Q: The target is acetyl-CoA carboxylase from Lactobacillaceae, possibly just one domain of it: MKNDADTIIERIEPLFKRVPRTMYHIQCVNNKYDQVYNFFFITQPQHKRPHSIPLHSVHTYDLGYLETVIKAIKQRTQLSIEFTGFMGQRWPVAQKEIQFKKRWDED

The starting binder is a 64-residue minibinder: MESNQERFYRLLREFVARVGGEARRLARLYEQDKEEISDDEIQWFLSQFGPFSLDRFERFIRSQ

Predicted complex (target, then binder):
């Protein structure tokens, strides 16, 4: 049975290529309006715009569940994960503030 | 008739003129290249600033 983390990891594998001077990471976006966590594969060649490829949407809108998904992903990839739209939130099990990128509609 | 891509780049120019900081820096990276951009990539860009549509993006810019 495929779960959210399995789906994300499977979709990353064919996309990841080691290209010089290119940064790669996973981004998790908190869409509070639609109540969904959207995952993207982000590539950014040096001094160029980022390119995003949608990976998966996690519709279980629960931070504790998301924490389990994130932990599972981190065990299977070395790619960093950026969190966007999580201002003021903390991981419920780890009890640590989520490092986040502030959006214009926050505050 | 204006495509979503054409509308996006038109609005982006106005956005860059009115905002600063990281938002301006990210927007300038798009403006400098003006590569073909899909509807999905437009939505991704807008989602970095909120759950925007192009209509809401335009309204946001006008309020600045």
């Amino acid at each position: 049975m495929k779960n959210d983390a399995d789906t994300i990891i499977e979709r990353i594998e064919p996309l990841f290529k080691r290209v010089p001077r290119t940064m790669y990471h996973i981004q998790c976006v908190n869409n509070k309006y639609d109540q969904v966590y959207n995952f993207f594969f982000i590539t950014q060649p040096q001094h160029k715009r980022p390119h995003s490829i949608p990976l998966h949407s996690v519709h279980t809108y629960d931070l504790g569940y998301l924490e389990t998904v994130i932990k599972a992903i981190k065990q299977r990839t070395q790619l960093s994960i950026e969190f966007t739209g999580f201002m003021g939130q903390r991981w419920p099990v780890a009890q640590k503030e989520i490092q986040f990128k502030k959006r214009w509609d926050e505050d | 008739m204006e495509s979503n891509q054409e509308r996006f780049y038109r609005l982006l120019r106005e956005f860059v003129a009115r905002v600063g900081g990281e938002a301006r820096r990210l927007a300038r990276l798009y403006e400098q290249d003006k590569e073909e951009i899909s509807d999905d990539e437009i939505q991704w860009f807008l989602s970095q600033f909120g759950p925007f549509s192009l209509d809401r993006f335009e309204r946001f810019i006008r309020s600045q």

Where do they meet?

A: On target strands bearing His25, Gln27, Val29, Ile42, Ser52, Glu82 and Thr84, and on nearby loops, including His47 to Pro50 and Arg103 to Asp105. Every structure and outcome here is predicted, with no input from binding measurements.

Q: Binder Ala23, in helix 2, grazes target Trp104. Is A23G a predicted downgrade from the starting design?

A: Yes, a downgrade, and no reliable pose emerges. Glycine removes a methyl group and tends to loosen helices, either of which could matter. The starting design remains the current lead.

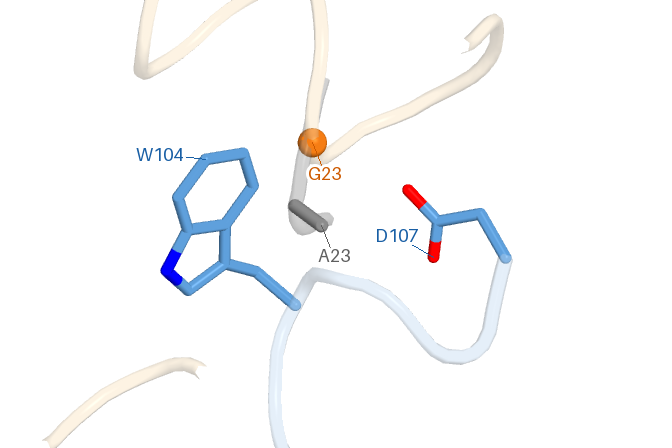
A23G near target Trp104 and Asp107, with the old side chain gray, the new one orange and target residues blue. Here and below, any dashes link polar atoms that lie close in one sampled model; the text counts only contacts that most of the models share.

Q: Binder Phe15, in helix 1, brushes target Trp104, and Leu26, in helix 2, packs against target Pro50. Does F15K/L26F do anything to predicted binding?

A: Yes, it weakens it, leaving the placement uncertain. Lysine may disrupt hydrophobic packing, but the two mutations can't be judged separately.

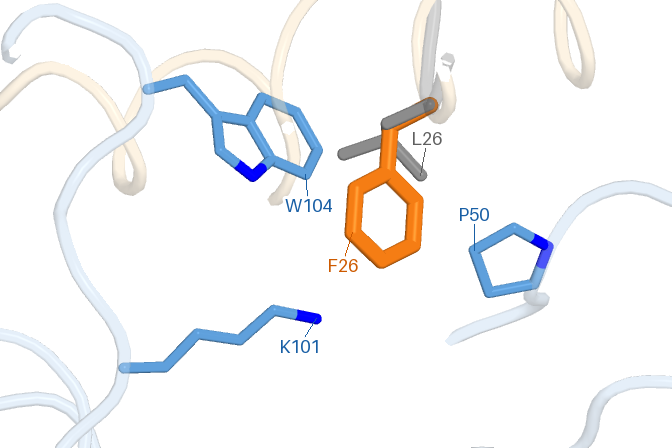
L26F with target Pro50, Lys101 and Trp104.

Q: Binder Ser47, in helix 3, hydrogen-bonds through its backbone to target Arg103. In the following loop, Phe49 rests on target Trp104 and makes backbone bonds to it and Asp105, while Pro51 lies against target Tyr33. Does S47Y/F49K/P51Y help or hurt?

A: It hurts, in the prediction, and the binder shifts. Tyr47 meets target Phe40, Tyr51 reaches target Arg103 and Asp105, and Lys49 makes only glancing contact. Other binder residues move onto the Trp104 loop, but bonds to target Gln27, His47 and Lys48 disappear. The gains apparently don't cover the losses.

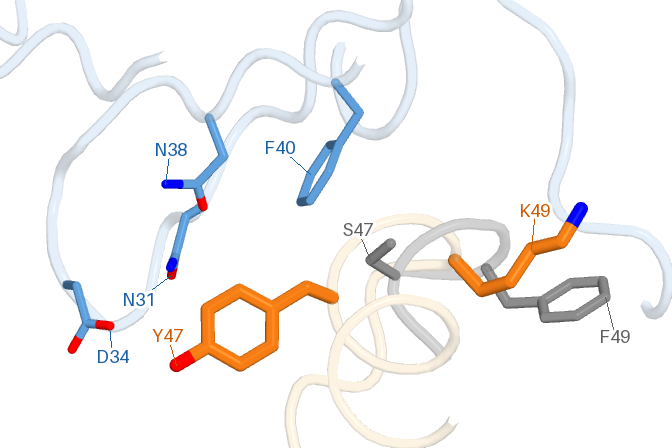
F49K and S47Y near target Asn31, Asp34, Asn38 and Phe40, with the old binder laid onto the new pose.

Q: Binder Glu35, in helix 2, forms a salt bridge with target Arg49. Gln48, in helix 3, hydrogen-bonds to target Gln27, and loop residue Gly50 skims target Arg103 and Asp105. Should E35T/Q48L/G50D count as a downgrade?

A: Yes, a large predicted one, with no dependable pose. Two polar contacts lose their side chains and an acid arrives near target Asp105. Any of these could contribute.

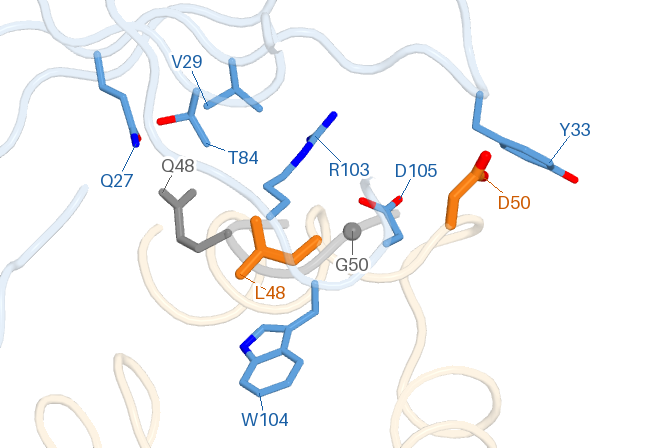
Q48L and G50D near target Gln27, Arg103, Trp104 and Asp105, with the mutant laid onto the earlier pose.

Q: E35K/F49L changes the binder's salt bridge to target Arg49 and its ring on target Trp104. Does that affect binding?

A: Yes, it is predicted to weaken it greatly, and the docking is unresolved. Lysine could repel the arginine, and leucine offers tryptophan no flat aromatic face.

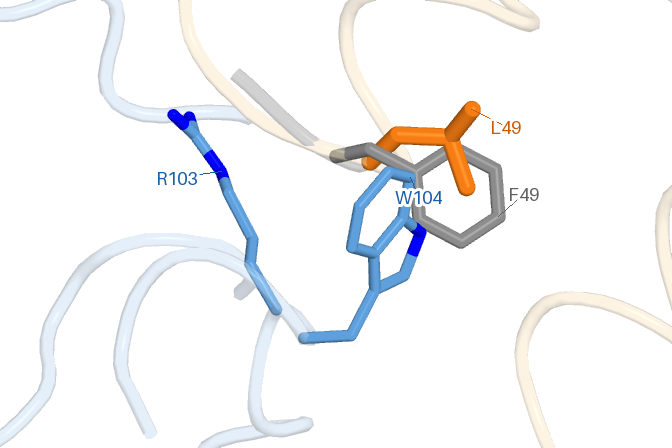
F49L beside target Arg103 and Trp104.

Q: A23E/E35L/F49H replaces the binder's alanine and phenylalanine by target Trp104, plus the glutamate paired with target Arg49. Help or hurt?

A: It is expected to hurt, with no convincing pose. Charge and polarity arrive beside the tryptophan while a salt bridge goes, so the cause is ambiguous.

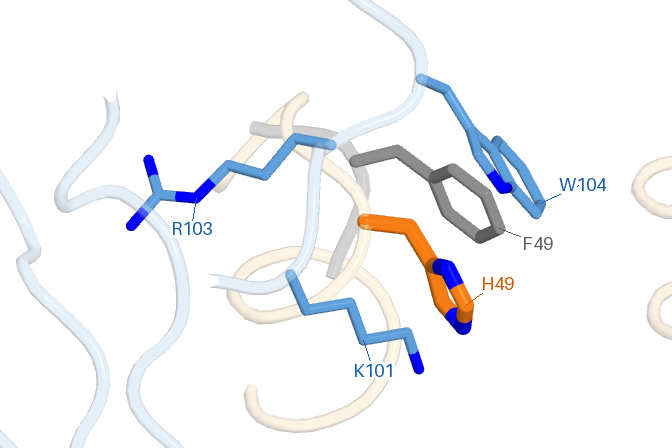
F49H with target Lys101, Arg103 and Trp104.

Q: Binder Gln48 bonds to target Gln27, Pro51 touches target Tyr33, and Phe60, in helix 4, leans on target Trp104. Is Q48W/P51K/F60W a step down?

A: Yes, a steep one in the prediction, and the binder finds no clear position. The tryptophans may crowd the interface, or the loop may miss proline's rigidity.

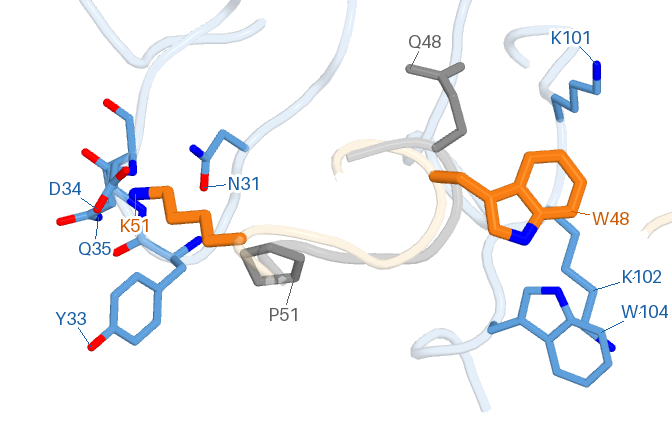
Q48W and P51K near target Tyr33, Lys101 and Trp104, with the mutant laid onto the earlier pose.

Q: Binder Ile37, in a loop, just reaches target Arg49. Trp44, in helix 3, hydrogen-bonds to target Gln27 and covers it along with Phe40, Ile42, Pro50 and Ser52. Does I37V/W44Y change binding at all?

A: Yes, it strengthens predicted binding and becomes the current lead. Tyr44 still packs against target Gln27, Ile42 and Pro50, and now hydrogen-bonds to target His25 and Glu82. Binder Val37 and Asp33 settle against target Arg49, although the salt bridges from binder Asp33 and Glu35 go. Tyrosine's hydroxyl plausibly suits the polar edge of this patch, but valine may share the credit.

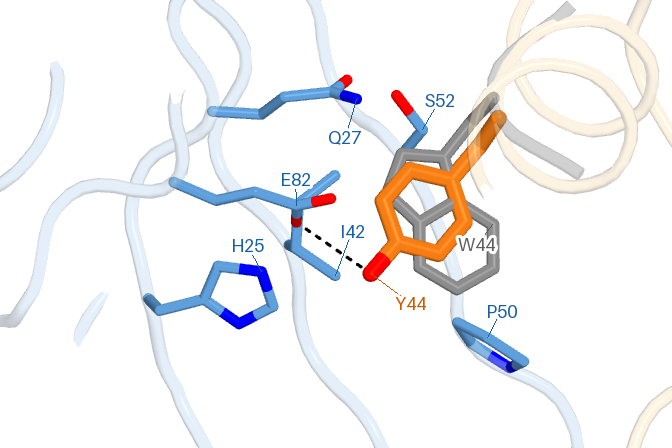
W44Y among target His25, Gln27, Ile42, Pro50, Ser52 and Glu82, with the old binder laid onto the new pose.

Q: Binder Gly21, in a loop, lightly touches target Asp107. Does G21I help or hurt?

A: It hurts predicted binding. Ile21 makes no lasting target contact, so the interface explains little. Perhaps the turn needs glycine's backbone freedom.

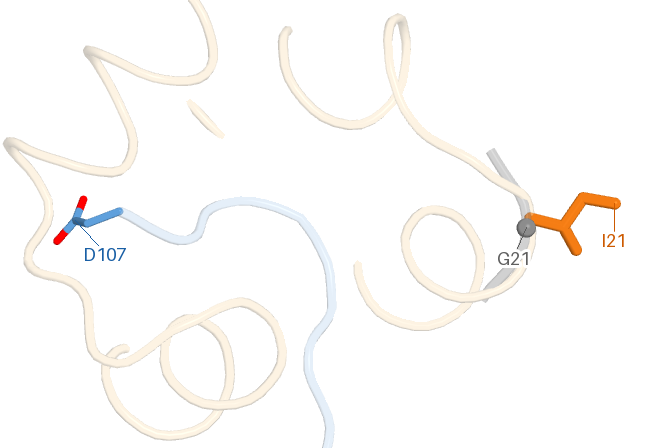
G21I near target Asp107.

Q: Binder Phe49 now packs against target Trp104 with a backbone bond to it, and Phe57 and Phe60 join it from helix 4. Is F49L/F57M/F60I a downgrade from the current lead?

A: Yes, a large predicted downgrade. Ile60 keeps contact, but Leu49 only grazes the tryptophan and Met57 loses it. Binder Arg56 gains a salt bridge to target Asp105, while Tyr44 loses its bond to target Glu82. The aromatic rings probably enclose Trp104 better than these aliphatic replacements.

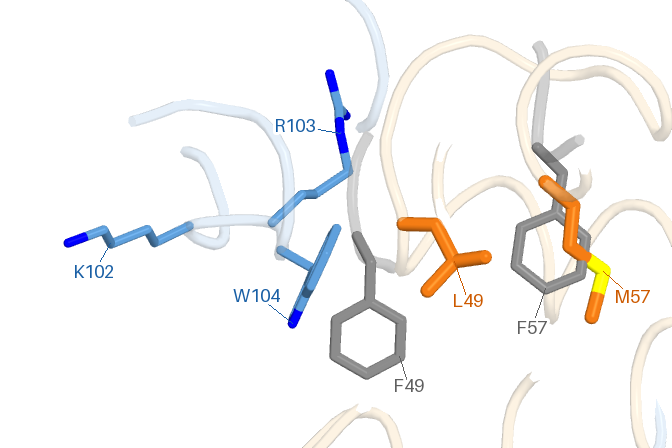
F49L and F57M near target Lys102, Arg103 and Trp104.

Q: Binder Ser47 now hydrogen-bonds to target Gln27. Does S47Y alone do anything?

A: Yes, it greatly weakens predicted binding, and no trustworthy pose remains. A large ring probably doesn't fit against the strands here, consistent with the shift in the earlier mutant containing it.

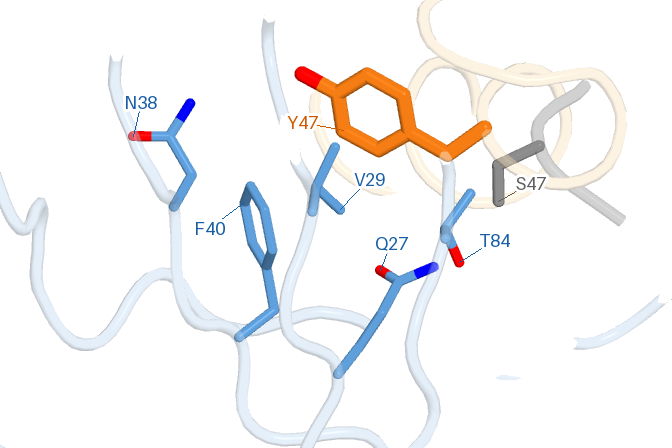
S47Y with target Gln27, Val29, Asn38, Phe40 and Thr84.

Q: Binder Phe15 sits against target Trp104 in the current lead. Does F15M help or hurt?

A: It hurts badly in the prediction, leaving the pose in doubt. Methionine is hydrophobic too, so the ring's shape seems to matter, whether for the tryptophan or for the binder's own packing.

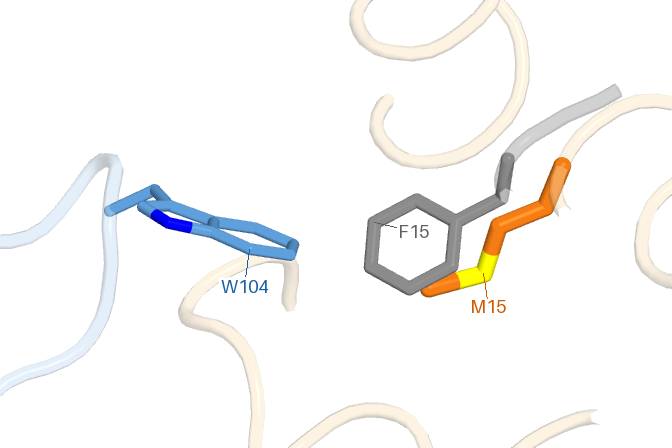
F15M beside target Trp104.

Q: Binder Tyr44 bonds to target His25 and Glu82, its neighbor Phe45 has no regular target contact, and Phe49 lies on target Trp104. Is Y44L/F45L/F49Y a downgrade?

A: Yes, a severe predicted one, without a settled pose. Leucine can't make the tyrosine's hydrogen bonds, though the other mutations may also disturb packing.

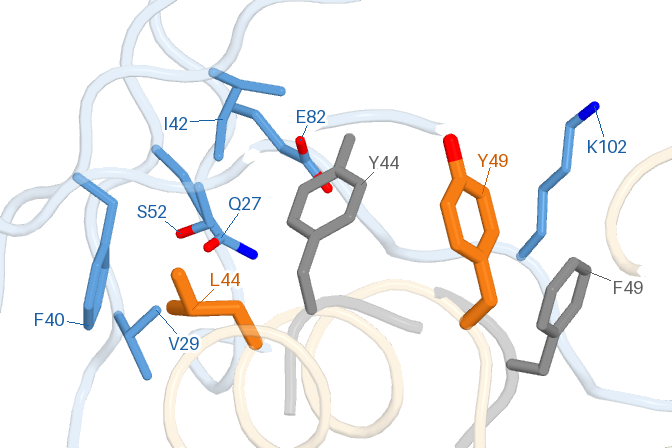
Y44L and F49Y near target Gln27, Ile42, Glu82 and Lys102, with the mutant laid onto the earlier pose.

Q: Binder Leu29, in helix 2, lies along target His47, Lys48 and Arg49, and Phe57 touches target Trp104. Does L29E/F57L affect binding?

A: Yes, predicted binding is much weaker and the placement unclear. An acid might seem suited to that basic loop, but leucine may be needed against the side chains' nonpolar stems. Losing the Phe57 ring could equally be responsible.

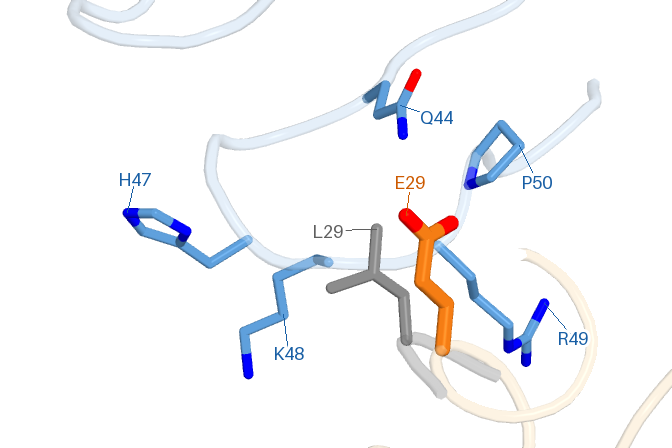
L29E with target His47, Lys48, Arg49 and Pro50.

Q: Binder Gln48 now hydrogen-bonds to target Glu82 and Lys101. Does Q48V help or hurt?

A: It is predicted to hurt greatly, with no reliable docking. Valine is short, can't form those bonds and is a poorer helix former, all plausible costs.

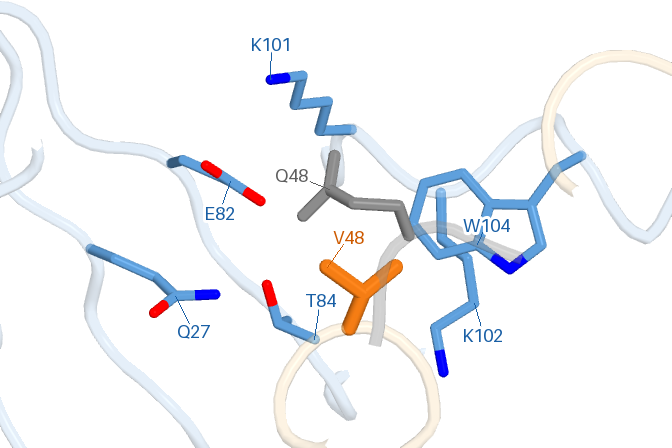
Q48V among target Gln27, Glu82, Lys101 and Trp104.

Q: Binder Glu41, in helix 3, makes a salt bridge to target Arg49, packs against target His51 and Ser52, and bonds to that serine's backbone. Is E41D a downgrade?

A: No, a predicted upgrade, and it becomes the current lead. Asp41 keeps the salt bridge and backbone bond and packs against the arginine. Binder Asp40 gains contact with target Ser52, while helix 2 gives up some contacts with the Arg49 loop. The shorter acid may hold the same partners with less flexibility to lose.

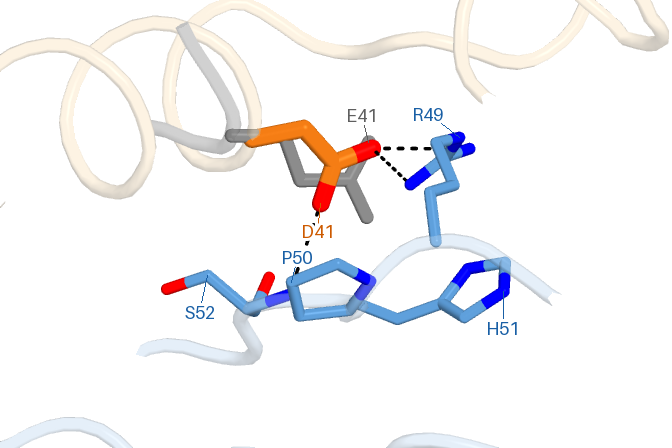
E41D with target Arg49, Pro50, His51 and Ser52.

Q: Binder Leu26 now only skims target Trp104, Phe49 packs against it, and Glu58, in helix 4, makes no consistent target contact. Does L26Y/F49M/E58Y do anything to binding?

A: Yes, it sharply weakens it in the prediction, and no firm pose appears. Losing the Phe49 ring is a suspect, since every mutant replacing it has fared worse, though always alongside other mutations.

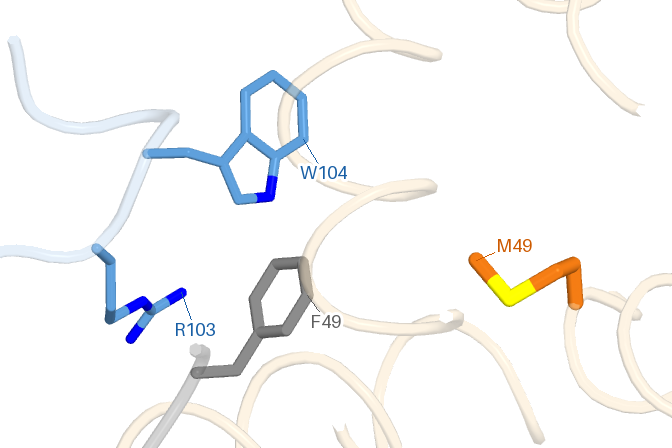
F49M near target Arg103 and Trp104, with the mutant laid onto the earlier pose.

Q: Binder Gln5, in helix 1, has no stable target contact, Leu26 skims target Trp104, and Gly50 brushes target Thr84. Does Q5R/L26Y/G50S help or hurt?

A: It helps predicted binding and becomes the current lead. Tyr26 spans target Pro50 and Trp104, while Arg5 still makes no stable contact and Ser50 just reaches target Asp105. Binder Phe52 gains target Thr84, and Phe15 leaves the tryptophan. A ring bridging two loops is an appealing explanation, but it isn't isolated. L26Y's presence here does suggest the previous mutant suffered from its other mutations.

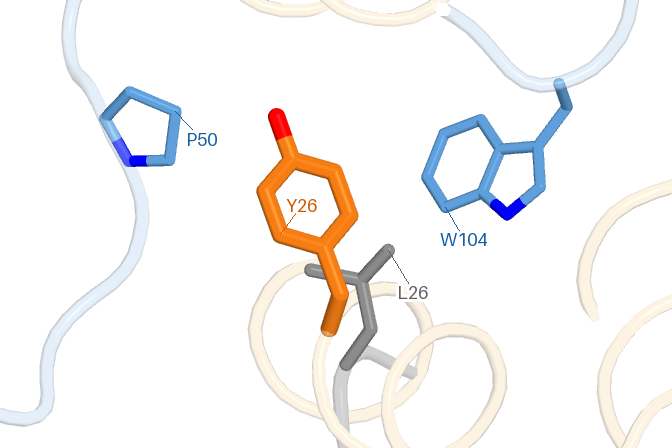
L26Y with target Pro50 and Trp104.

Q: Binder Tyr44 covers target Gln27, Ile42, Pro50 and Ser52 and bonds to target Glu82. Is Y44R a downgrade?

A: Yes, a large predicted downgrade, with no credible pose. Arginine could in principle pair with the glutamate, but a flexible, charged chain probably covers the isoleucine and proline poorly.

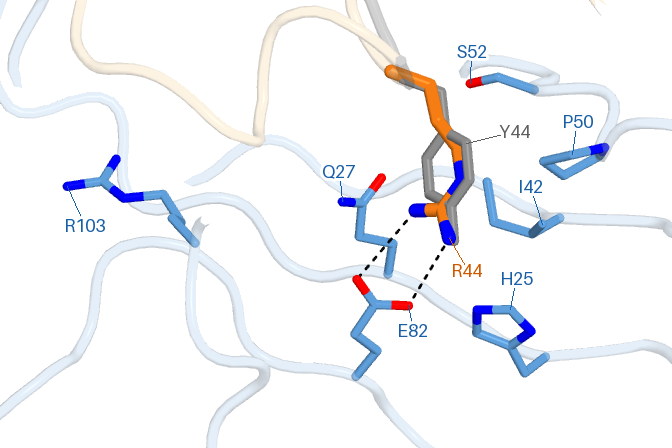
Y44R among target His25, Gln27, Ile42, Pro50, Ser52, Glu82 and Arg103.

Q: Which design comes out best overall?

A: The one carrying Q5R/L26Y/I37V/E41D/W44Y/G50S. It is predicted to bind far better than the start, with a confidently modelled interface. Its sequence is: MESNRERFYRLLREFVARVGGEARRYARLYEQDKEEVSDDDIQYFLSQFSPFSLDRFERFIRSQ

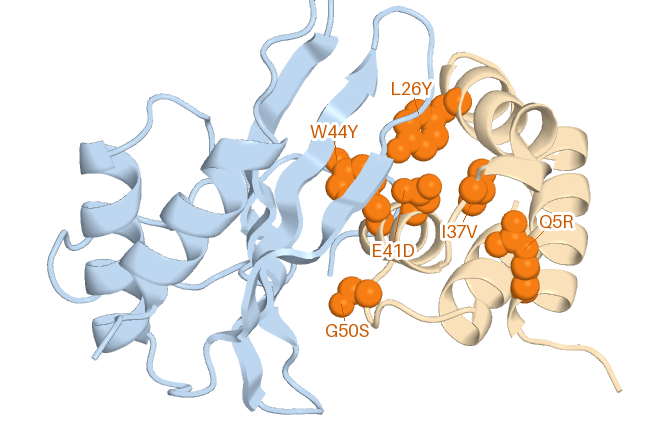
The final complex, with the target pale blue, the binder pale orange and side chains that differ from the start as orange spheres.

Q: So what does this target want from a binder?

A: The predictions favor coverage of three patches. On the strands, they favor tyrosine at binder position 44, covering target Ile42 and neighboring Pro50 while bonding to Glu82, with a small serine at 47 for target Gln27 and glutamine retained at 48.

Around target Arg49, they favor acids backed by nonpolar packing. Binder Asp41 and Asp33 supply the salt bridges, and Leu29, Tyr30 and Val37 lie against the arginine.

Around target Trp104, they favor aromatic rings, namely binder Tyr26, Phe49 and Phe60, with Ala23 alongside and Arg56 pairing with target Asp105. Evidence for those individual rings is less direct, since they only change in combinations.

The predictions argue against arginine at binder position 44, a bulky ring at 47, valine at 48, glycine at 23 and stripping the aromatic cluster. They also favor keeping binder Phe15 and Gly21, which may support the fold despite making no firm target contact in the final design.